# Antibody mutations at the surface of a PH domain-containing protein

The surface that this antibody Fv covers on its target, a PH domain-containing protein, takes in strands, loops and a helical stretch, with a mix of charged, polar and nonpolar side chains. All structures here are computed, and each effect reflects a prediction of interface quality rather than a measurement.

Target sequence: MEQQIEAKLTGTDSTIDGTLEPIAYGNFTKAYEFKSVDGTLHLIIAQEADGGWIRLTGTEPYLSSWIDELAAQVG

Starting antibody: VH: QVQLKESGPGLVAPSQSLSITCTVSGFDLTYDDINWVRQPPEKGLEWLGMIYPLGDTDYNSALKSRLSITKDNSKSQVFLKMNSLQTDDTARYYCAMLKTNRGRDYWGQGTLVTVSA VL: NIMMTQSPSSLAVSAGEKVTMSCKSSQSLSYSKGKKRELAWYQQKPGQSPKLLIYWASTRYSGVPDRFTGSGSGTDFTLTINSVQTEDLAVYYCHQYYSLYTFGGGTKLEIK

Predicted structure:
Amino acid sequence: MEQQIEAKLTGTDSTIDGTLEPIAYGNFTKAYEFKSVDGTLHLIIAQEADGGWIRLTGTEPYLSSWIDELAAQVG
Amino acid sequence: QVQLKESGPGLVAPSQSLSITCTVSGFDLTYDDINWVRQPPEKGLEWLGMIYPLGDTDYNSALKSRLSITKDNSKSQVFLKMNSLQTDDTARYYCAMLKTNRGRDYWGQGTLVTVSA
Amino acid sequence: NIMMTQSPSSLAVSAGEKVTMSCKSSQSLSYSKGKKRELAWYQQKPGQSPKLLIYWASTRYSGVPDRFTGSGSGTDFTLTINSVQTEDLAVYYCHQYYSLYTFGGGTKLEIK
Repeated sequence: MEQQIEAKLTGTDSTIDGTLEPIAYGNFTKAYEFKSVDGTLHLIIAQEADGGWIRLTGTEPYLSSWIDELAAQVG
Repeated sequence: QVQLKESGPGLVAPSQSLSITCTVSGFDLTYDDINWVRQPPEKGLEWLGMIYPLGDTDYNSALKSRLSITKDNSKSQVFLKMNSLQTDDTARYYCAMLKTNRGRDYWGQGTLVTVSA
Repeated sequence: NIMMTQSPSSLAVSAGEKVTMSCKSSQSLSYSKGKKRELAWYQQKPGQSPKLLIYWASTRYSGVPDRFTGSGSGTDFTLTINSVQTEDLAVYYCHQYYSLYTFGGGTKLEIK
């Protein structure tokens, strides 16, 4: 049973703390929603059939490296 | 077999609005984002904005007030609207799937839009 | 927004020569520890759409000849063509995908 987990992103000046929550979207086997503790950052990622990860949406500004960073924390 | 094709008006008068359609094939808009990029004649590339699989958008901050990107997933079409055109908006407008972090980029051939009185 | 500055704006070389061109970003394109560098290089030949050459600063896209090499980190990046061929006539753009997207102004390469 997949549950919400604590997660971190590497910001410019500091760590951005938040949570990852599994979500359902289309035919993706894995998709997750990240929300930062302070409510300013929101990011949804999903795993493609070949195992790669993509972004479904995200709060601006958004770092492309965060896709891989979050993917490492769910695996 | 991924293909993107832009269709636009060609010639537009100043102060009018631009509408361009990007028709895609070989992939599904519910899973991939689409970017708009323009290139004025003899000049460089300028990213305009994008639409995510879930329908949210991001825009170039310098142009945000004039841009709107929407899509119709069932028709495999993405739409760019730009208001208040001026002559310096003359450019070739591209739609592109830019999955650069995955080494997967696909560009349309672009459509030329000329803004002239 | 992250500004991208390319130099030189143009250059001309003979076939077989080595070419180096520069791209500088207004802020670092490496996230912590510097392992991932969200910088790409595009080639645009006359009359064509841009084509991806290099991503992650140094990884060649599929089918790109090994004479094209990318290097750099932080704010300073370089594209090198070790032995220029006549078909390399193009404008080369750097492109950041660290935060949204920005292209450099381009470096035009001509072959004498």

Antibody residues are labelled heavy or light and numbered sequentially along each chain. Each design is made from the best one so far, called the template.

## Heavy P53R + light Y98D

Heavy P53R in CDR-H2 with light Y98D in CDR-L3 is expected to hurt. Both mutations introduce a charge, but neither this design nor the starting antibody is placed reliably on the target, so contacts cannot explain the difference. The starting antibody remains the template.

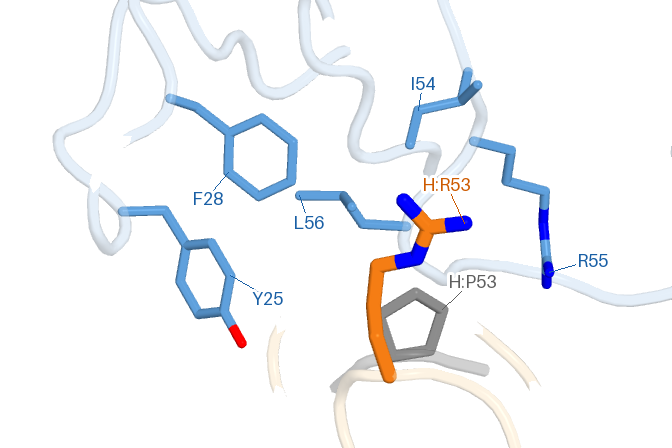
Heavy P53R is shown with the old side chain in gray, the new one in orange, and target residues including Tyr25, Phe28 and Leu56 in blue. These views use one predicted model apiece and draw its polar contacts as dashes; the text follows the consensus of the predictions, so the two can differ.

## Heavy N101S

Heavy N101S, in CDR-H3, is predicted to be helpful. The antibody now takes a defined position on the target, although the smaller serine makes no consistent contact that would account for the gain. This design becomes the template.

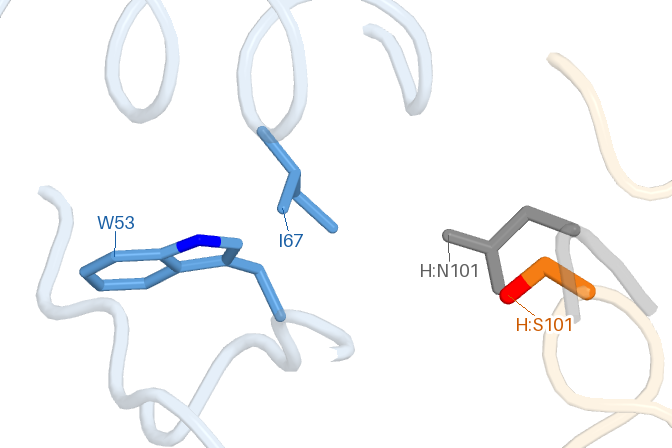
Heavy N101S is shown with target Trp53 and Ile67.

## Heavy R102Y + light Y31Q

Combining heavy R102Y and light Y31Q is predicted to be very damaging. In the template's CDR-H3, heavy Arg102 forms salt bridges with target Glu48 and Asp50 and lies against Gly52 and Ile54. Light Tyr31, in CDR-L1, rests on target Ser65 and hydrogen-bonds to Asp68. The mutant has no reliable placement. Losing the positive charge is a plausible cause, but the lost light-chain ring may also matter.

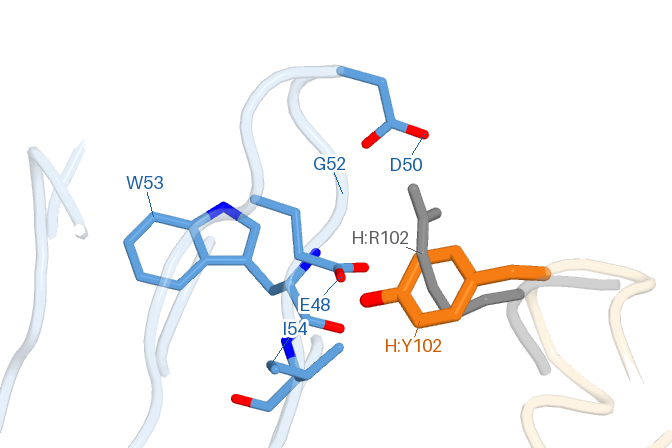
Heavy R102Y is overlaid on the template's pose beside target Glu48, Asp50, Gly52 and Ile54.

## Heavy P53R

On its own, heavy P53R is strongly disfavored by the calculation. The proline sits against target Leu56, whereas with arginine the complex becomes uncertain. A long, charged side chain probably suits this nonpolar contact poorly, and CDR-H2 may also depend on proline's rigidity.

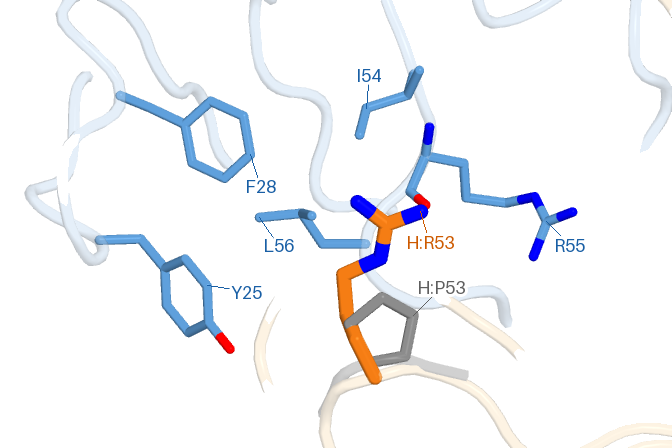
Heavy P53R is overlaid on the template's pose with target Tyr25, Phe28, Arg55 and Leu56.

## Heavy P53Q + heavy D58E

The design carrying heavy P53Q + D58E is expected to be a much weaker binder. It replaces the proline that meets target Leu56 and lengthens heavy Asp58, a CDR-H2 residue lying against the similarly charged target Glu60. No dependable pose results. Glutamate would not remove that like-charge pairing, but the effects of the two mutations cannot be separated.

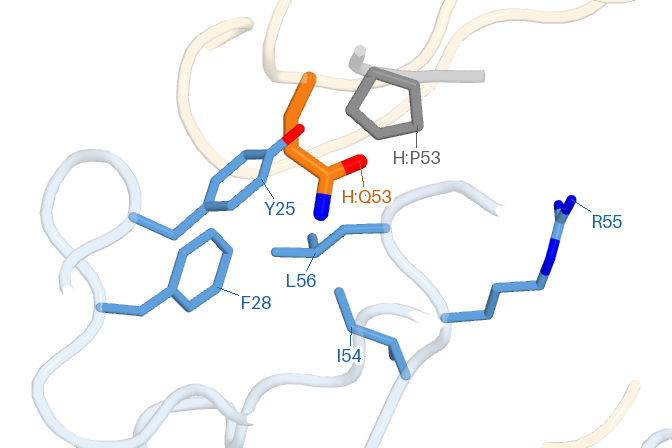
Heavy P53Q is shown with target Tyr25, Phe28 and Leu56.

## Heavy R102G

Heavy R102G is expected to hurt greatly. Glycine has neither the charge to pair with target Glu48 and Asp50 nor a side chain to cover Gly52 and Ile54, and the antibody loses its defined position. This single mutation points to heavy Arg102 as important in its own right.

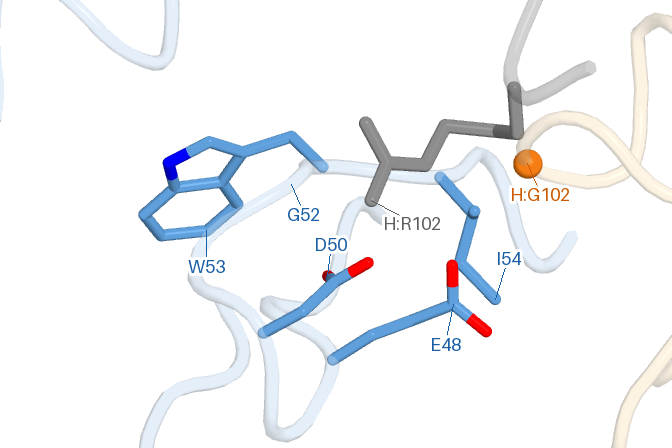
Heavy R102G is overlaid on the template's pose near target Glu48, Asp50 and Ile54.

## Light K36R

Light K36R, in CDR-L1, is predicted to be very harmful. The lysine forms a salt bridge with Asp68 on the target helix, while the arginine design cannot be placed with confidence. Since the charge is preserved, the bulkier guanidinium group may fit this site less well than lysine's compact amine.

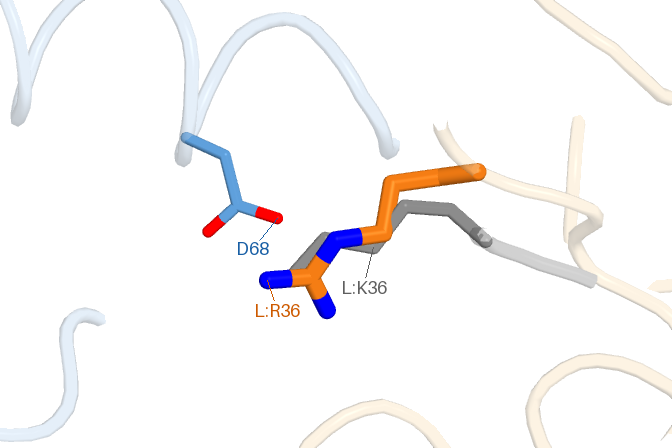
Light K36R is shown with target Asp68.

## Heavy Y31D + heavy P53A

Heavy Y31D + P53A is heavily disfavored by the calculation. Heavy Tyr31, in CDR-H1, lies over target Gly26 and Phe28 and hydrogen-bonds to the backbone of Asn27. Aspartate removes that aromatic surface, alanine trims the side chain facing target Leu56, and the pose becomes uncertain. Either could be responsible, though every design replacing heavy Pro53 fares worse than its template.

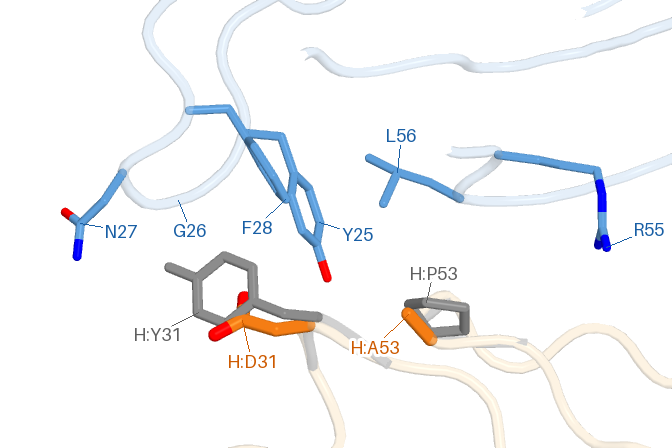
Heavy Y31D + P53A is overlaid on the template's pose with target Gly26, Asn27, Phe28 and Leu56.

## Heavy R104I

Heavy R104I, in CDR-H3, is predicted to be harmful. The arginine forms a salt bridge with target Glu48 that isoleucine cannot make, and the mutant has no well-defined pose. This suggests that the acidic patch benefits from another positive partner besides heavy Arg102.

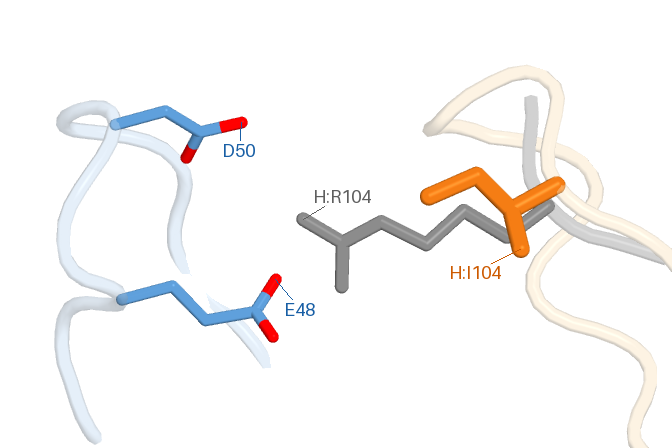
Heavy R104I is overlaid on the template's pose beside target Glu48 and Asp50.

## Light Y98L

Light Y98L is predicted to be tolerated, with essentially no change. Like tyrosine, leucine touches target Leu63 and keeps a backbone-to-backbone hydrogen bond with Ser64, although a further bond from its backbone to that serine disappears. The aromatic ring therefore seems dispensable. The template keeps its tyrosine and still carries only heavy N101S.

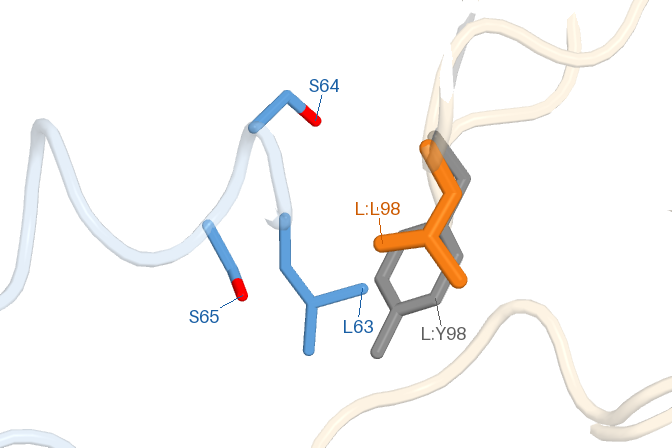
Light Y98L is shown with target Leu63, Ser64 and Ser65.

## Heavy Y52F

Heavy Y52F, in CDR-H2, is expected to help. Tyrosine lies along target Arg55, Leu56 and Thr57 and hydrogen-bonds to Arg55 and Tyr62. Phenylalanine keeps the packing without those bonds. The ring appears to be the useful part, and the hydroxyl's bonds may not repay the cost of removing it from water. The mutation joins the template.

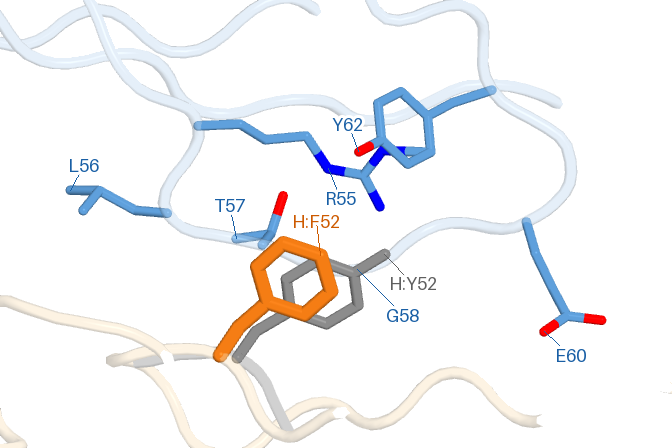
Heavy Y52F is shown with target Arg55, Leu56, Thr57 and Tyr62.

## Heavy K99Q + heavy S101R

With heavy K99Q + S101R in CDR-H3, the antibody is expected to be a much stronger binder. The salt bridge from heavy Lys99 to target Glu48 is lost, and glutamine only grazes Ile54. Where serine had no lasting contact, heavy Arg101 forms a salt bridge with target Asp68, lies against Ile67, and hydrogen-bonds to Ser64 and the Trp53 backbone.

Elsewhere, heavy Leu54 gains a backbone-to-backbone hydrogen bond with target Leu56, and the backbone of light Tyr98 loses a bond to target Ser64. The arginine's contacts offer a likely explanation, but this design does not isolate either mutation. Both are carried forward.

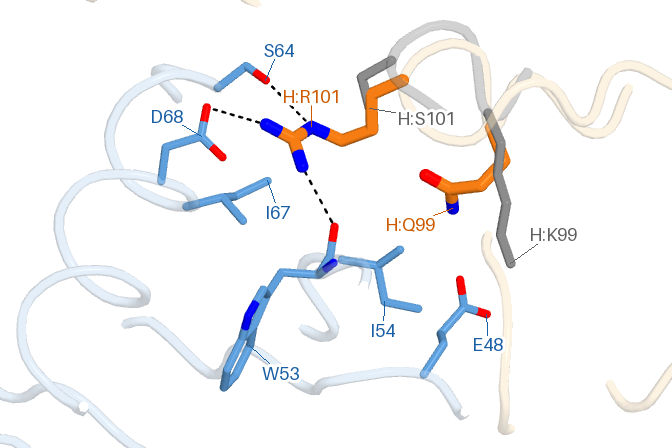
Heavy K99Q + S101R is shown with target Glu48, Trp53, Ile54, Ser64, Ile67 and Asp68.

## Heavy R101Y

Heavy R101Y is predicted to be severely damaging. Tyrosine still reaches target Ser64 and Ile67 but lacks arginine's hydrogen bonds and its salt bridge with Asp68. The antibody also shifts: light Leu100 meets target Glu60, while heavy Tyr31 loses its contacts with target Tyr25, Gly26 and the Asn27 backbone. Arginine's charge and hydrogen bonding appear to matter more than bulk, and it stays in the template.

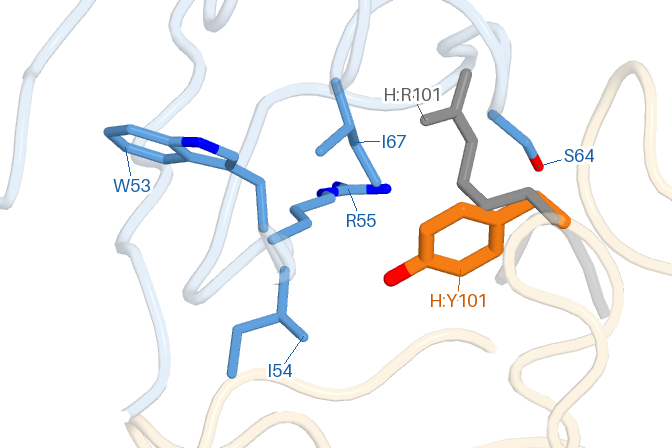
Heavy R101Y is shown with the template overlaid on the new pose, near target Trp53, Ser64 and Ile67.

## Light S32N + light E38H

Light S32N + E38H, in CDR-L1, is favored by the calculation. Light residue 32 makes no consistent target contact before or after. Light Glu38 hydrogen-bonds to target Ser64, whereas histidine only brushes Ser64 and Ser65. Light Tyr31 gains contact with target Glu69 and loses its hydrogen bond to Asp68, and heavy Tyr31 no longer touches target Tyr25.

These contacts do not clearly explain the gain, though removing a negative charge near an acidic helix may contribute. Both mutations enter the template.

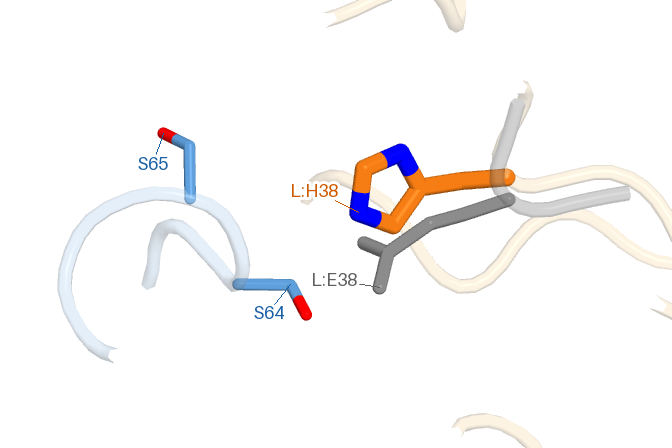
Light E38H is shown with target Ser64 and Ser65.

## Light L100Y

Light L100Y, in CDR-L3, is predicted to be harmless but brings no clear gain. Leucine rests on target Tyr62. Tyrosine keeps that contact, reaches Pro61 and hydrogen-bonds to the Tyr62 backbone, so added contacts need not improve a prediction. The template retains leucine.

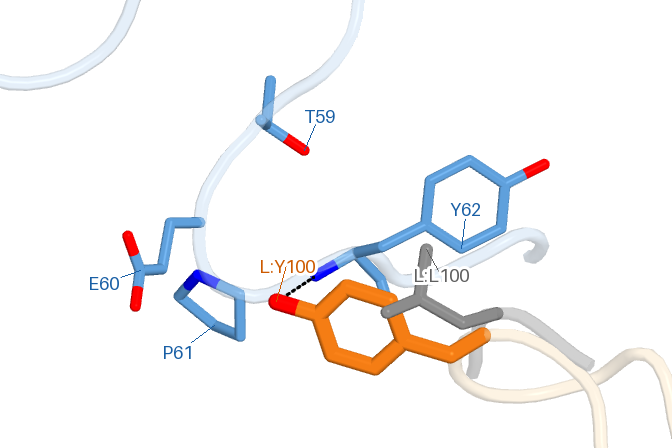
Light L100Y is shown with target Pro61 and Tyr62.

## Heavy Y52F + K99Q + N101R with light S32N + E38H

The best design carries these five mutations and is expected to be a much stronger binder than the starting antibody, with a confidently modelled interface.

Final antibody: VH: QVQLKESGPGLVAPSQSLSITCTVSGFDLTYDDINWVRQPPEKGLEWLGMIFPLGDTDYNSALKSRLSITKDNSKSQVFLKMNSLQTDDTARYYCAMLQTRRGRDYWGQGTLVTVSA VL: NIMMTQSPSSLAVSAGEKVTMSCKSSQSLSYNKGKKRHLAWYQQKPGQSPKLLIYWASTRYSGVPDRFTGSGSGTDFTLTINSVQTEDLAVYYCHQYYSLYTFGGGTKLEIK

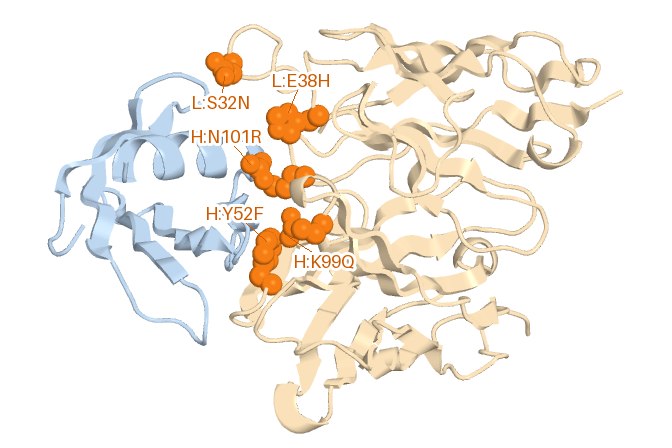
The final complex is shown with the target in pale blue, the antibody in pale orange, and side chains that differ from the start as orange spheres.

The predictions favor positive side chains at particular sites facing the target's acids: heavy Arg102 at Glu48 and Asp50, heavy Arg104 at Glu48, and heavy Arg101 and light Lys36 at Asp68. Not every salt bridge is required, since the best design lacks the one from heavy Lys99.

Around the target loops, they favor aromatic and nonpolar residues: heavy Tyr31 over target Gly26 to Phe28, and heavy Phe52, Pro53 and Leu54 around target Leu56. Light Tyr31 covers the target helix, though neither chain's Tyr31 is tested alone. Light positions 98 and 100 accept either leucine or tyrosine, and light Asn32 and His38 are favored as a pair.

The predictions argue against removing the CDR-H3 arginines, replacing heavy Pro53, or treating arginine as interchangeable with light Lys36.